# Fitting a nanobody to an Imm74 family immunity protein

How can one binder satisfy both polar backbone groups and greasy side chains? This site on an Imm74 family immunity protein from Gammaproteobacteria presents both, on strands and neighbouring loops, and a nanobody must compensate for the water it displaces from the polar groups.

Target sequence: MKITGTNSYIILDDDGRKIKVEGEMVIGGFIADIKSIKNFEPPYKKEELTEETKREYIDKTIKKTVGTYMEIKFE

Starting nanobody: QVQLQESGGGLVQAGGSLRLSCAASGRTFSIQQMGWFRQAPGKEREFVATIIRSLGTPYYTDSVKGRFTISRDNAKNTVYLQMNSLKPDDTAVYYCAASLEIPFDGGLGEDADYWGQGTQVTVSS

Co-folded model of the target and the binder:
Amino acid sequence: MKITGTNSYIILDDDGRKIKVEGEMVIGGFIADIKSIKNFEPPYKKEELTEETKREYIDKTIKKTVGTYMEIKFE
Amino acid sequence: QVQLQESGGGLVQAGGSLRLSCAASGRTFSIQQMGWFRQAPGKEREFVATIIRSLGTPYYTDSVKGRFTISRDNAKNTVYLQMNSLKPDDTAVYYCAASLEIPFDGGLGEDADYWGQGTQVTVSS
């Protein structure tokens, strides 16, 4: 999983299937807003983003960033 | 677009110091992260230091920790690399890099959107 973004959002990229999550950059990381997760980004916008897939993306993101200088938390 | 111009390179004796500058011009308001990479002859380009524009949080490769300091001047769209206690192994072309995105996954900015032309740093023994 590749994770990029700005001070106001992150992009969670799992093999080209991307979701955008809004939030706020803070010292030591990013606080992501779970309610901001809607759809896959183009070109996969028509693919259903199930609650199971959403949880999978969240779990991968937390696992990859815990203990790093850019920890991501979901609220 | 964004253009990056490095300056401050040169020849210095081992144990000496240099300060590199990288000035960004153009559409600089979108820059989220700036950093320094270096490439020695016959070697791959390697990460040196990065700084996140909004927080000013620096990150360094292990071989330069305690010797190099990255800093920023957001009003001038400029980042600096203060290099102290220079060693012959620090000899390289130093490249400035700027990214429109932050690598939240522990990436070092190697996929930066914009690169400078480089400035030579030579440390003699």

All structures and binding outcomes here come from computation, not measurement. Numbering runs sequentially along each chain, without an antibody scheme. Each trial makes substitutions in the baseline, the best nanobody so far.

## Trial 1: I102V

Q: In CDR3, I102 forms a backbone hydrogen bond with target G5 and rests against T6 and M25. What does shortening it to valine do?

A: The variant is expected to be a weaker binder and is set aside. It cannot be placed reliably, so contacts offer no explanation.

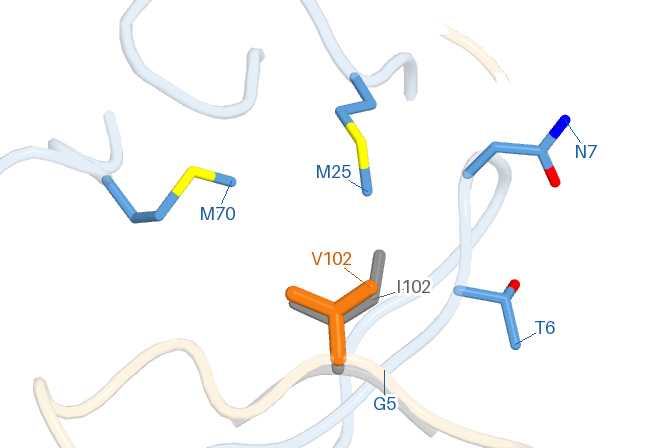
I102V, with the old side chain gray, the new one orange, and target residues including G5, T6 and M25 blue. Only one of the repeated predictions is pictured each time, with dashes for its possible hydrogen bonds; the description keeps to bonds found in a majority of the models.

## Trial 2: Q32Y

Q: Q32 in CDR1 lies against target T6. How does an aromatic ring fare here?

A: The modelled interface deteriorates, and glutamine stays. Tyrosine may be too bulky, but no dependable pose confirms this.

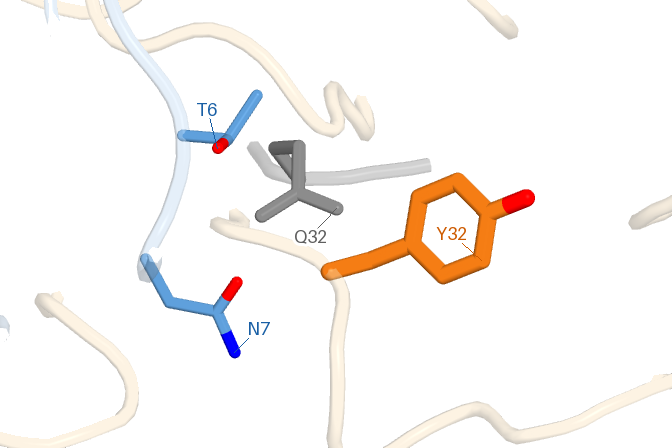
Q32Y beside target T6 and N7.

## Trial 3: P103R/F104Y/G107P

Q: In CDR3, F104 pairs backbones with target I3 and nestles among I10, M25, F30, M70 and I72. Binder P103 grazes target I3 and Y69, and the G107 backbone hydrogen-bonds to that tyrosine. What if all three change?

A: The modelled interface improves greatly, making this the baseline. Y104 keeps the pairing and most of the packing, though not with target M25, and hydrogen-bonds to the T6 backbone. R103 and P107 make only glancing contact. Binder Q33 gains a hydrogen bond to target Y69, while Q32 leaves target T6.

The hydroxyl may satisfy a polar group beside the hydrophobic pocket, and relocating proline may reshape the loop, but no substitution can be credited alone.

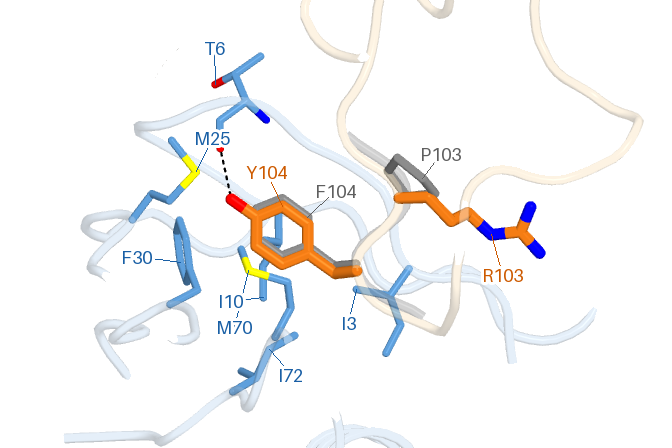
F104Y and P103R with target I3, T6, I10, F30 and M70.

## Trial 4: D105F

Q: D105 in CDR3 hydrogen-bonds to the target's I3 backbone and lies against K2 and K64. What follows when phenylalanine replaces it?

A: A much weaker binder is expected, so D105 remains. The pose is uncertain, but a large nonpolar ring probably suits backbone groups and lysines poorly.

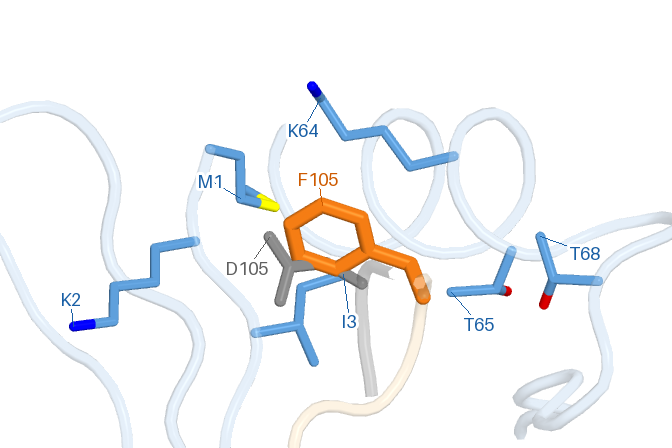
D105F near target K2, I3 and K64.

## Trial 5: E101R/I102V

Q: In CDR3, E101 touches target T4, while I102 meets target G5, T6 and M25. What comes of reversing one's charge and trimming the other?

A: The design is expected to be a stronger binder, and both substitutions carry forward. R101 contacts target G5 and hydrogen-bonds to Y9. V102 retains the G5 bond and M25 contact, and binder T57 reaches target Y69. Since I102V alone fares worse on the starting design, arginine's reach is a plausible cause, although the background has also changed.

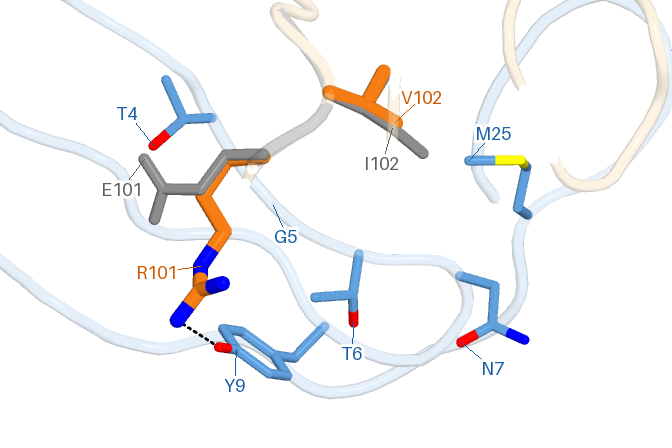
E101R and I102V with target T4, G5, Y9 and M25.

## Trial 6: T57E/Y104D/D105N

Q: T57 in CDR2 touches target Y69, Y104 fills the pocket, and D105 bonds to target I3. What happens with acids at 57 and 104 and an amide at 105?

A: The modelled interface deteriorates sharply, and the baseline stands. No reliable pose emerges; burying a carboxylate in place of a ring is one likely cost.

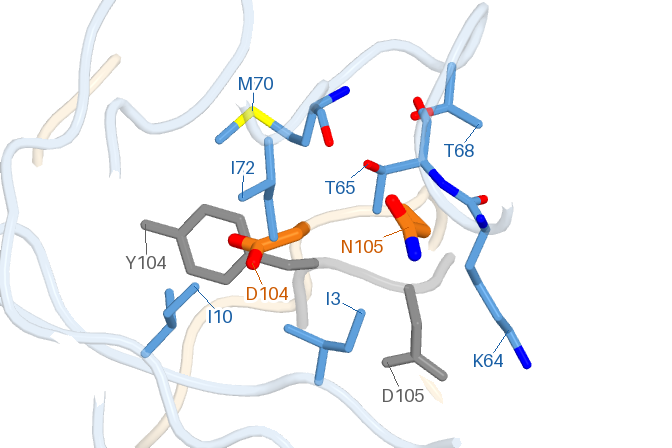
Y104D and D105N laid onto the earlier pose, near target I3, I10, K64 and M70.

## Trial 7: R103Q/Y104K/D105E

Q: R103 skims target I3, T4 and Y69, beside the pocket-filling Y104 and the I3-bonded D105. How do glutamine, lysine and a longer acid serve this CDR3 stretch?

A: The variant is expected to be a far weaker binder and is dropped. Its placement is unresolved, but lysine may bring charge into a greasy pocket, and glutamate may overshoot the target backbone.

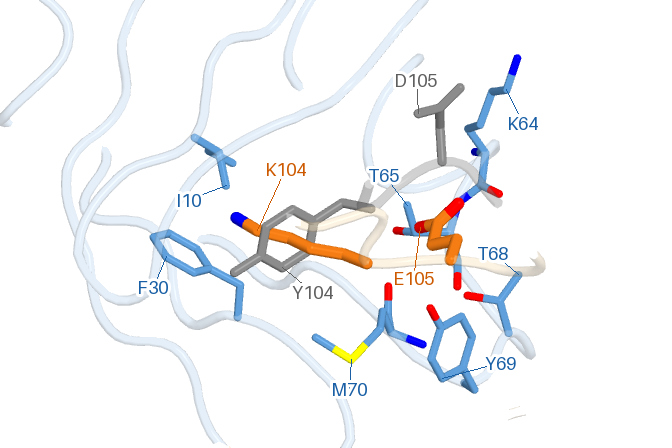
Y104K and D105E superimposed on the earlier pose, with target I10, F30, K64 and M70.

## Trial 8: P58T

Q: P58 in CDR2 only brushes target Y69. What does threonine do here?

A: The modelled interface improves, and T58 joins the baseline. It too hardly meets the target, but binder I52 now reaches target Y69, and binder S54 reaches target M25. Removing proline's backbone constraint may let CDR2 settle closer.

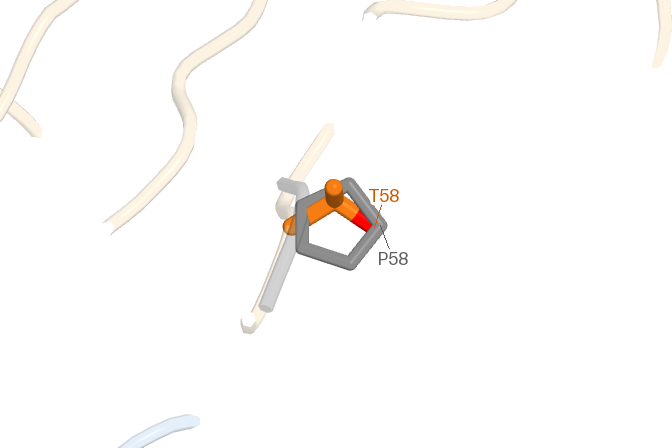
P58T, with no target residue near enough to draw.

## Trial 9: Y59D/Y104R

Q: Y59 in CDR2 leans on target Y69, and Y104 sits among target I10, F30 and I72. What if both rings become charged side chains?

A: A much weaker binder is expected, and both tyrosines stay. Lost aromatic packing is a reasonable inference, though there is no trustworthy pose to inspect.

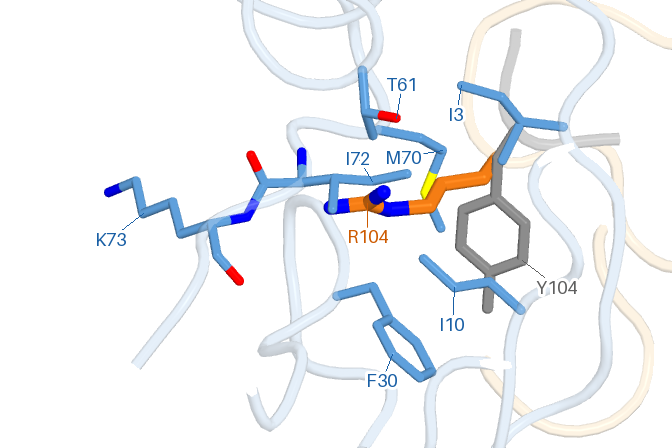
Y104R laid onto the earlier pose, among target I3, I10, F30 and I72.

## Trial 10: D111Q

Q: D111 in CDR3 forms a salt bridge with target K2. How does a neutral amide compare?

A: The modelled interface deteriorates, so D111 is kept. Q111 scarcely reaches the lysine, suggesting that the charge pairing contributes.

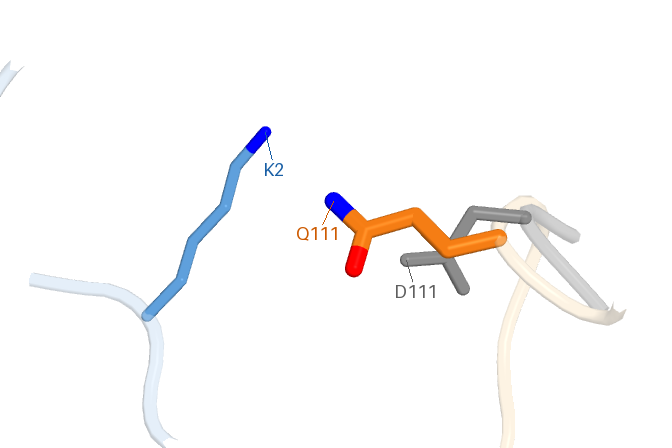
D111Q beside target K2.

## Trial 11: I52P

Q: I52 in CDR2 sits against target M25, Y69 and M70. What is the effect of proline?

A: The variant is expected to be a far weaker binder and is discarded. P52 retains only target M25. Binder S54 and L55 lose that methionine, and Q33 loses its bond to target Y69, despite new contacts elsewhere with target T6, N7 and G28. Proline probably both removes packing and distorts the loop.

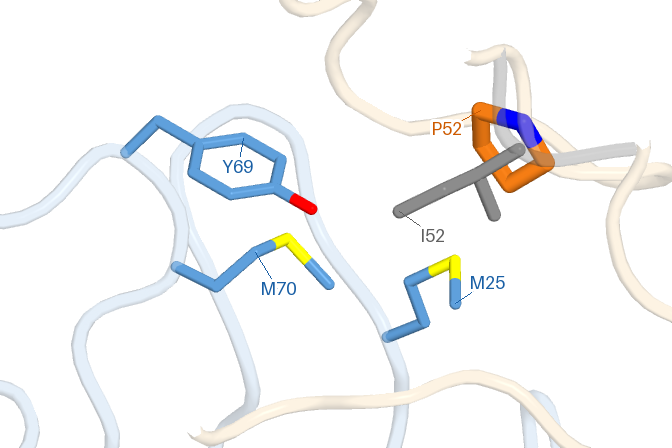
I52P with target M25, Y69 and M70.

## Trial 12: L55G/Y104F

Q: L55 in CDR2 covers target M25, V26 and I27, while Y104 bonds to the target's T6 backbone. What if the leucine side chain and tyrosine hydroxyl go?

A: The modelled interface deteriorates greatly, leaving the baseline unchanged. G55 merely grazes target I27, and F104 occupies the pocket without the T6 bond. Binder T57 and R103 gain contacts, but I52 leaves target M25. Either substitution could be responsible.

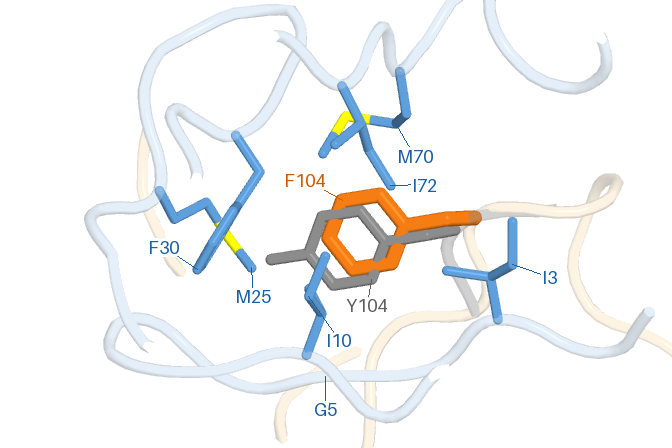
Y104F among target I3, I10, M25, F30 and M70.

## Trial 13: R101I/Y104L/D105N

Q: In CDR3, R101 hydrogen-bonds to target Y9, Y104 to target T6, and D105 to target I3. How do two aliphatic residues and an amide fare instead?

A: A far weaker binder is expected, and nothing carries forward. The pose is undetermined; hydrophobic character alone may not replace the ring's shape and the polar contacts.

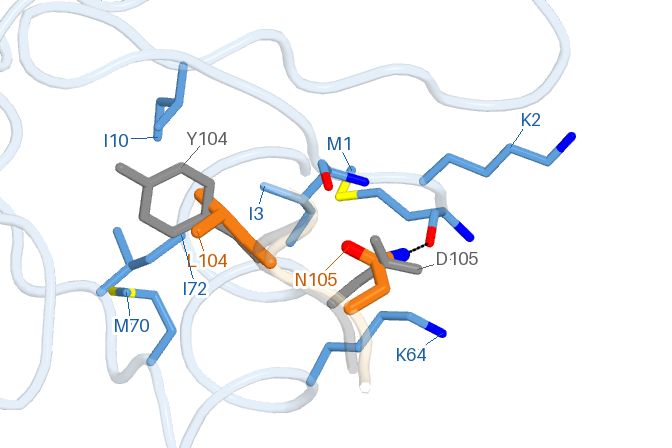
Y104L and D105N near target K2, I3, I10 and K64.

## Trial 14: L55V/R101E

Q: L55 spans target M25 to I27, and R101 contacts target T4, G5 and Y9. What follows from a shorter branch and a return to glutamate?

A: The modelled interface deteriorates, and the baseline holds. V55 keeps leucine's partners, whereas E101 touches only target T4. The missing bond to target Y9 may matter, but CDR2 contacts also rearrange, so the cause is not isolated.

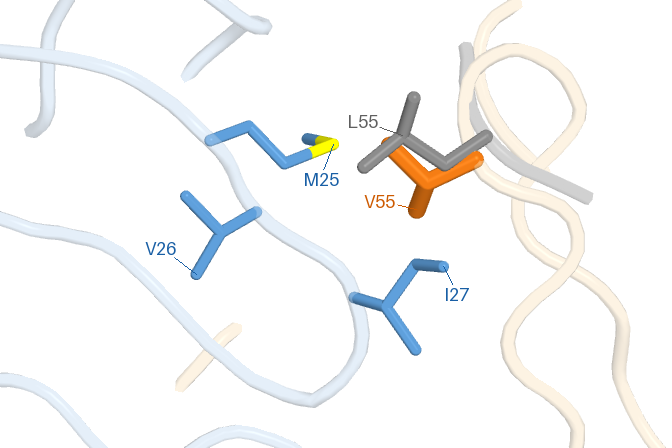
L55V against target M25, V26 and I27.

## Trial 15: S54A/R103P

Q: S54 in CDR2 touches target M25, and R103 in CDR3 skims target I3, T4 and Y69. What do alanine and the original proline bring?

A: The design is expected to be a much weaker binder and is not retained. Both new residues make only faint contact; binder I52 loses target Y69, and binder V102 loses target M25. These shifts hardly explain so large an effect, though proline might constrain CDR3 unfavorably.

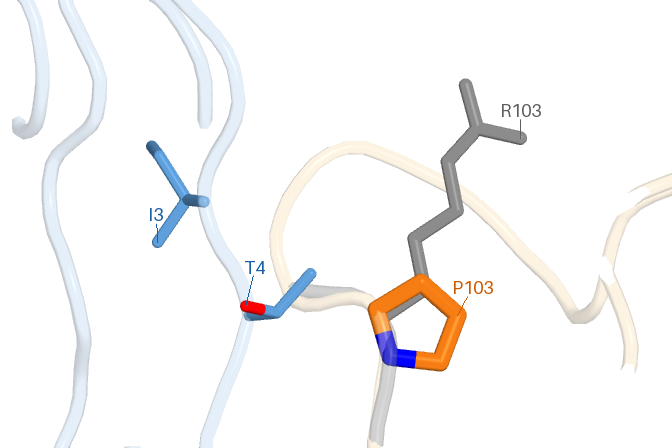
R103P beside target I3 and T4.

## Trial 16: I52D/V102R/P107G

Q: I52 and V102 both rest on target M25, while P107 brushes target Y69. What happens with two new charges and a flexible glycine?

A: The modelled interface deteriorates severely, and all three are dropped. No pose is dependable, but charges probably suit the methionine surface poorly, and glycine may loosen CDR3.

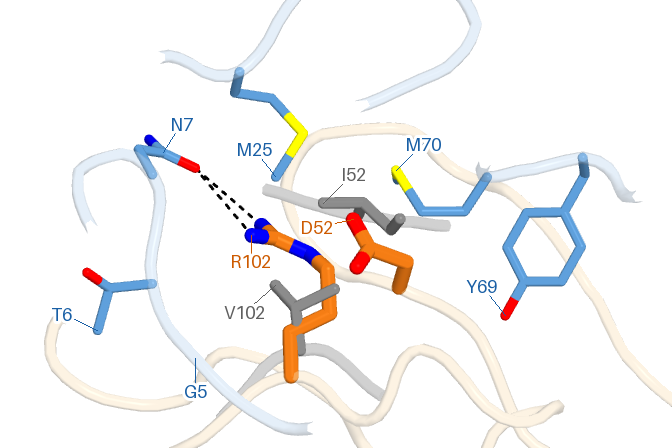
V102R and I52D with target G5, M25, Y69 and M70.

## Trial 17: L55G/R101E/Y104F

Q: L55 covers target M25 to I27, R101 bonds to target Y9, and Y104 to target T6. What if R101E accompanies the substitutions of trial 12?

A: Again a far weaker binder than the baseline is expected, so none is kept. E101 hydrogen-bonds to target T4, but the bonds to target Y9 and T6 disappear, along with leucine's packing. Those losses probably outweigh the gains.

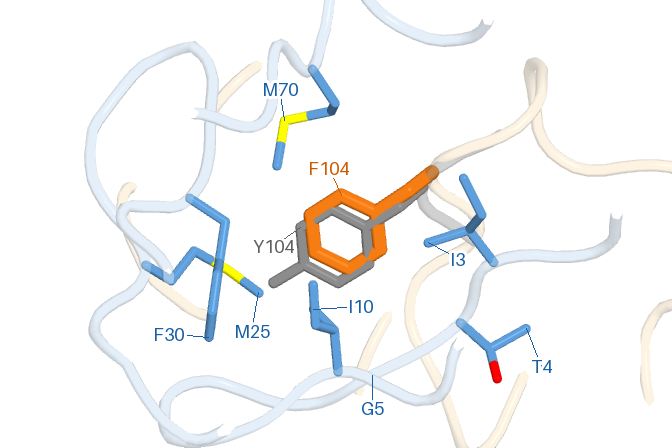
Y104F with target I3, G5, I10, M25 and F30.

## What this target wants

The best design comes from trial 8. It carries P58T/E101R/I102V/P103R/F104Y/G107P and is expected to be a far stronger binder than the start, with a confidently modelled interface.

Final nanobody: QVQLQESGGGLVQAGGSLRLSCAASGRTFSIQQMGWFRQAPGKEREFVATIIRSLGTTYYTDSVKGRFTISRDNAKNTVYLQMNSLKPDDTAVYYCAASLRVRYDGPLGEDADYWGQGTQVTVSS

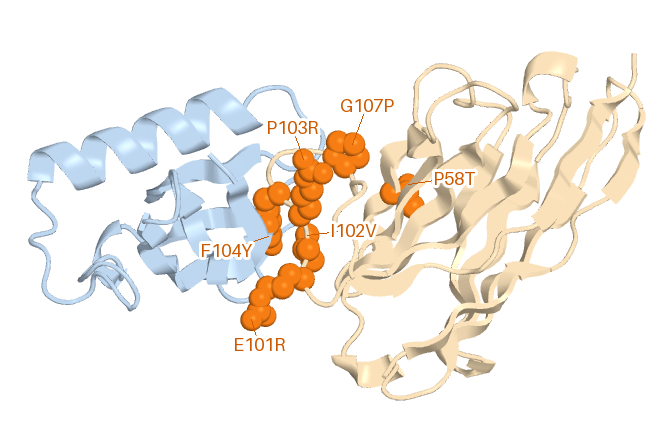
The final complex, target pale blue and binder pale orange, with side chains that differ from the start as orange spheres.

The predictions favor a CDR3 whose backbone, at 102 and 104, pairs with target G5 and I3. Tyrosine at 104 suits the hydrophobic pocket while bonding to the target's T6 backbone. Every variant replacing it is predicted to be much weaker, although each includes other substitutions. Around it, the favored residues are aspartate at 105 near target K2 and K64, aspartate at 111 for the K2 salt bridge, and probably arginine at 101 to reach target Y9.

In CDR2, the predictions favor nonpolar I52 and L55 over the target's M25 region, aromatic Y59 against target Y69, and threonine over proline at 58. They argue against proline at 52, tyrosine at 32, phenylalanine at 105 and a neutral amide at 111. With less certainty, because the substitutions come in groups, they also disfavor glycine at 55, restoring proline at 103, and charged side chains in the pocket or on the methionine surface.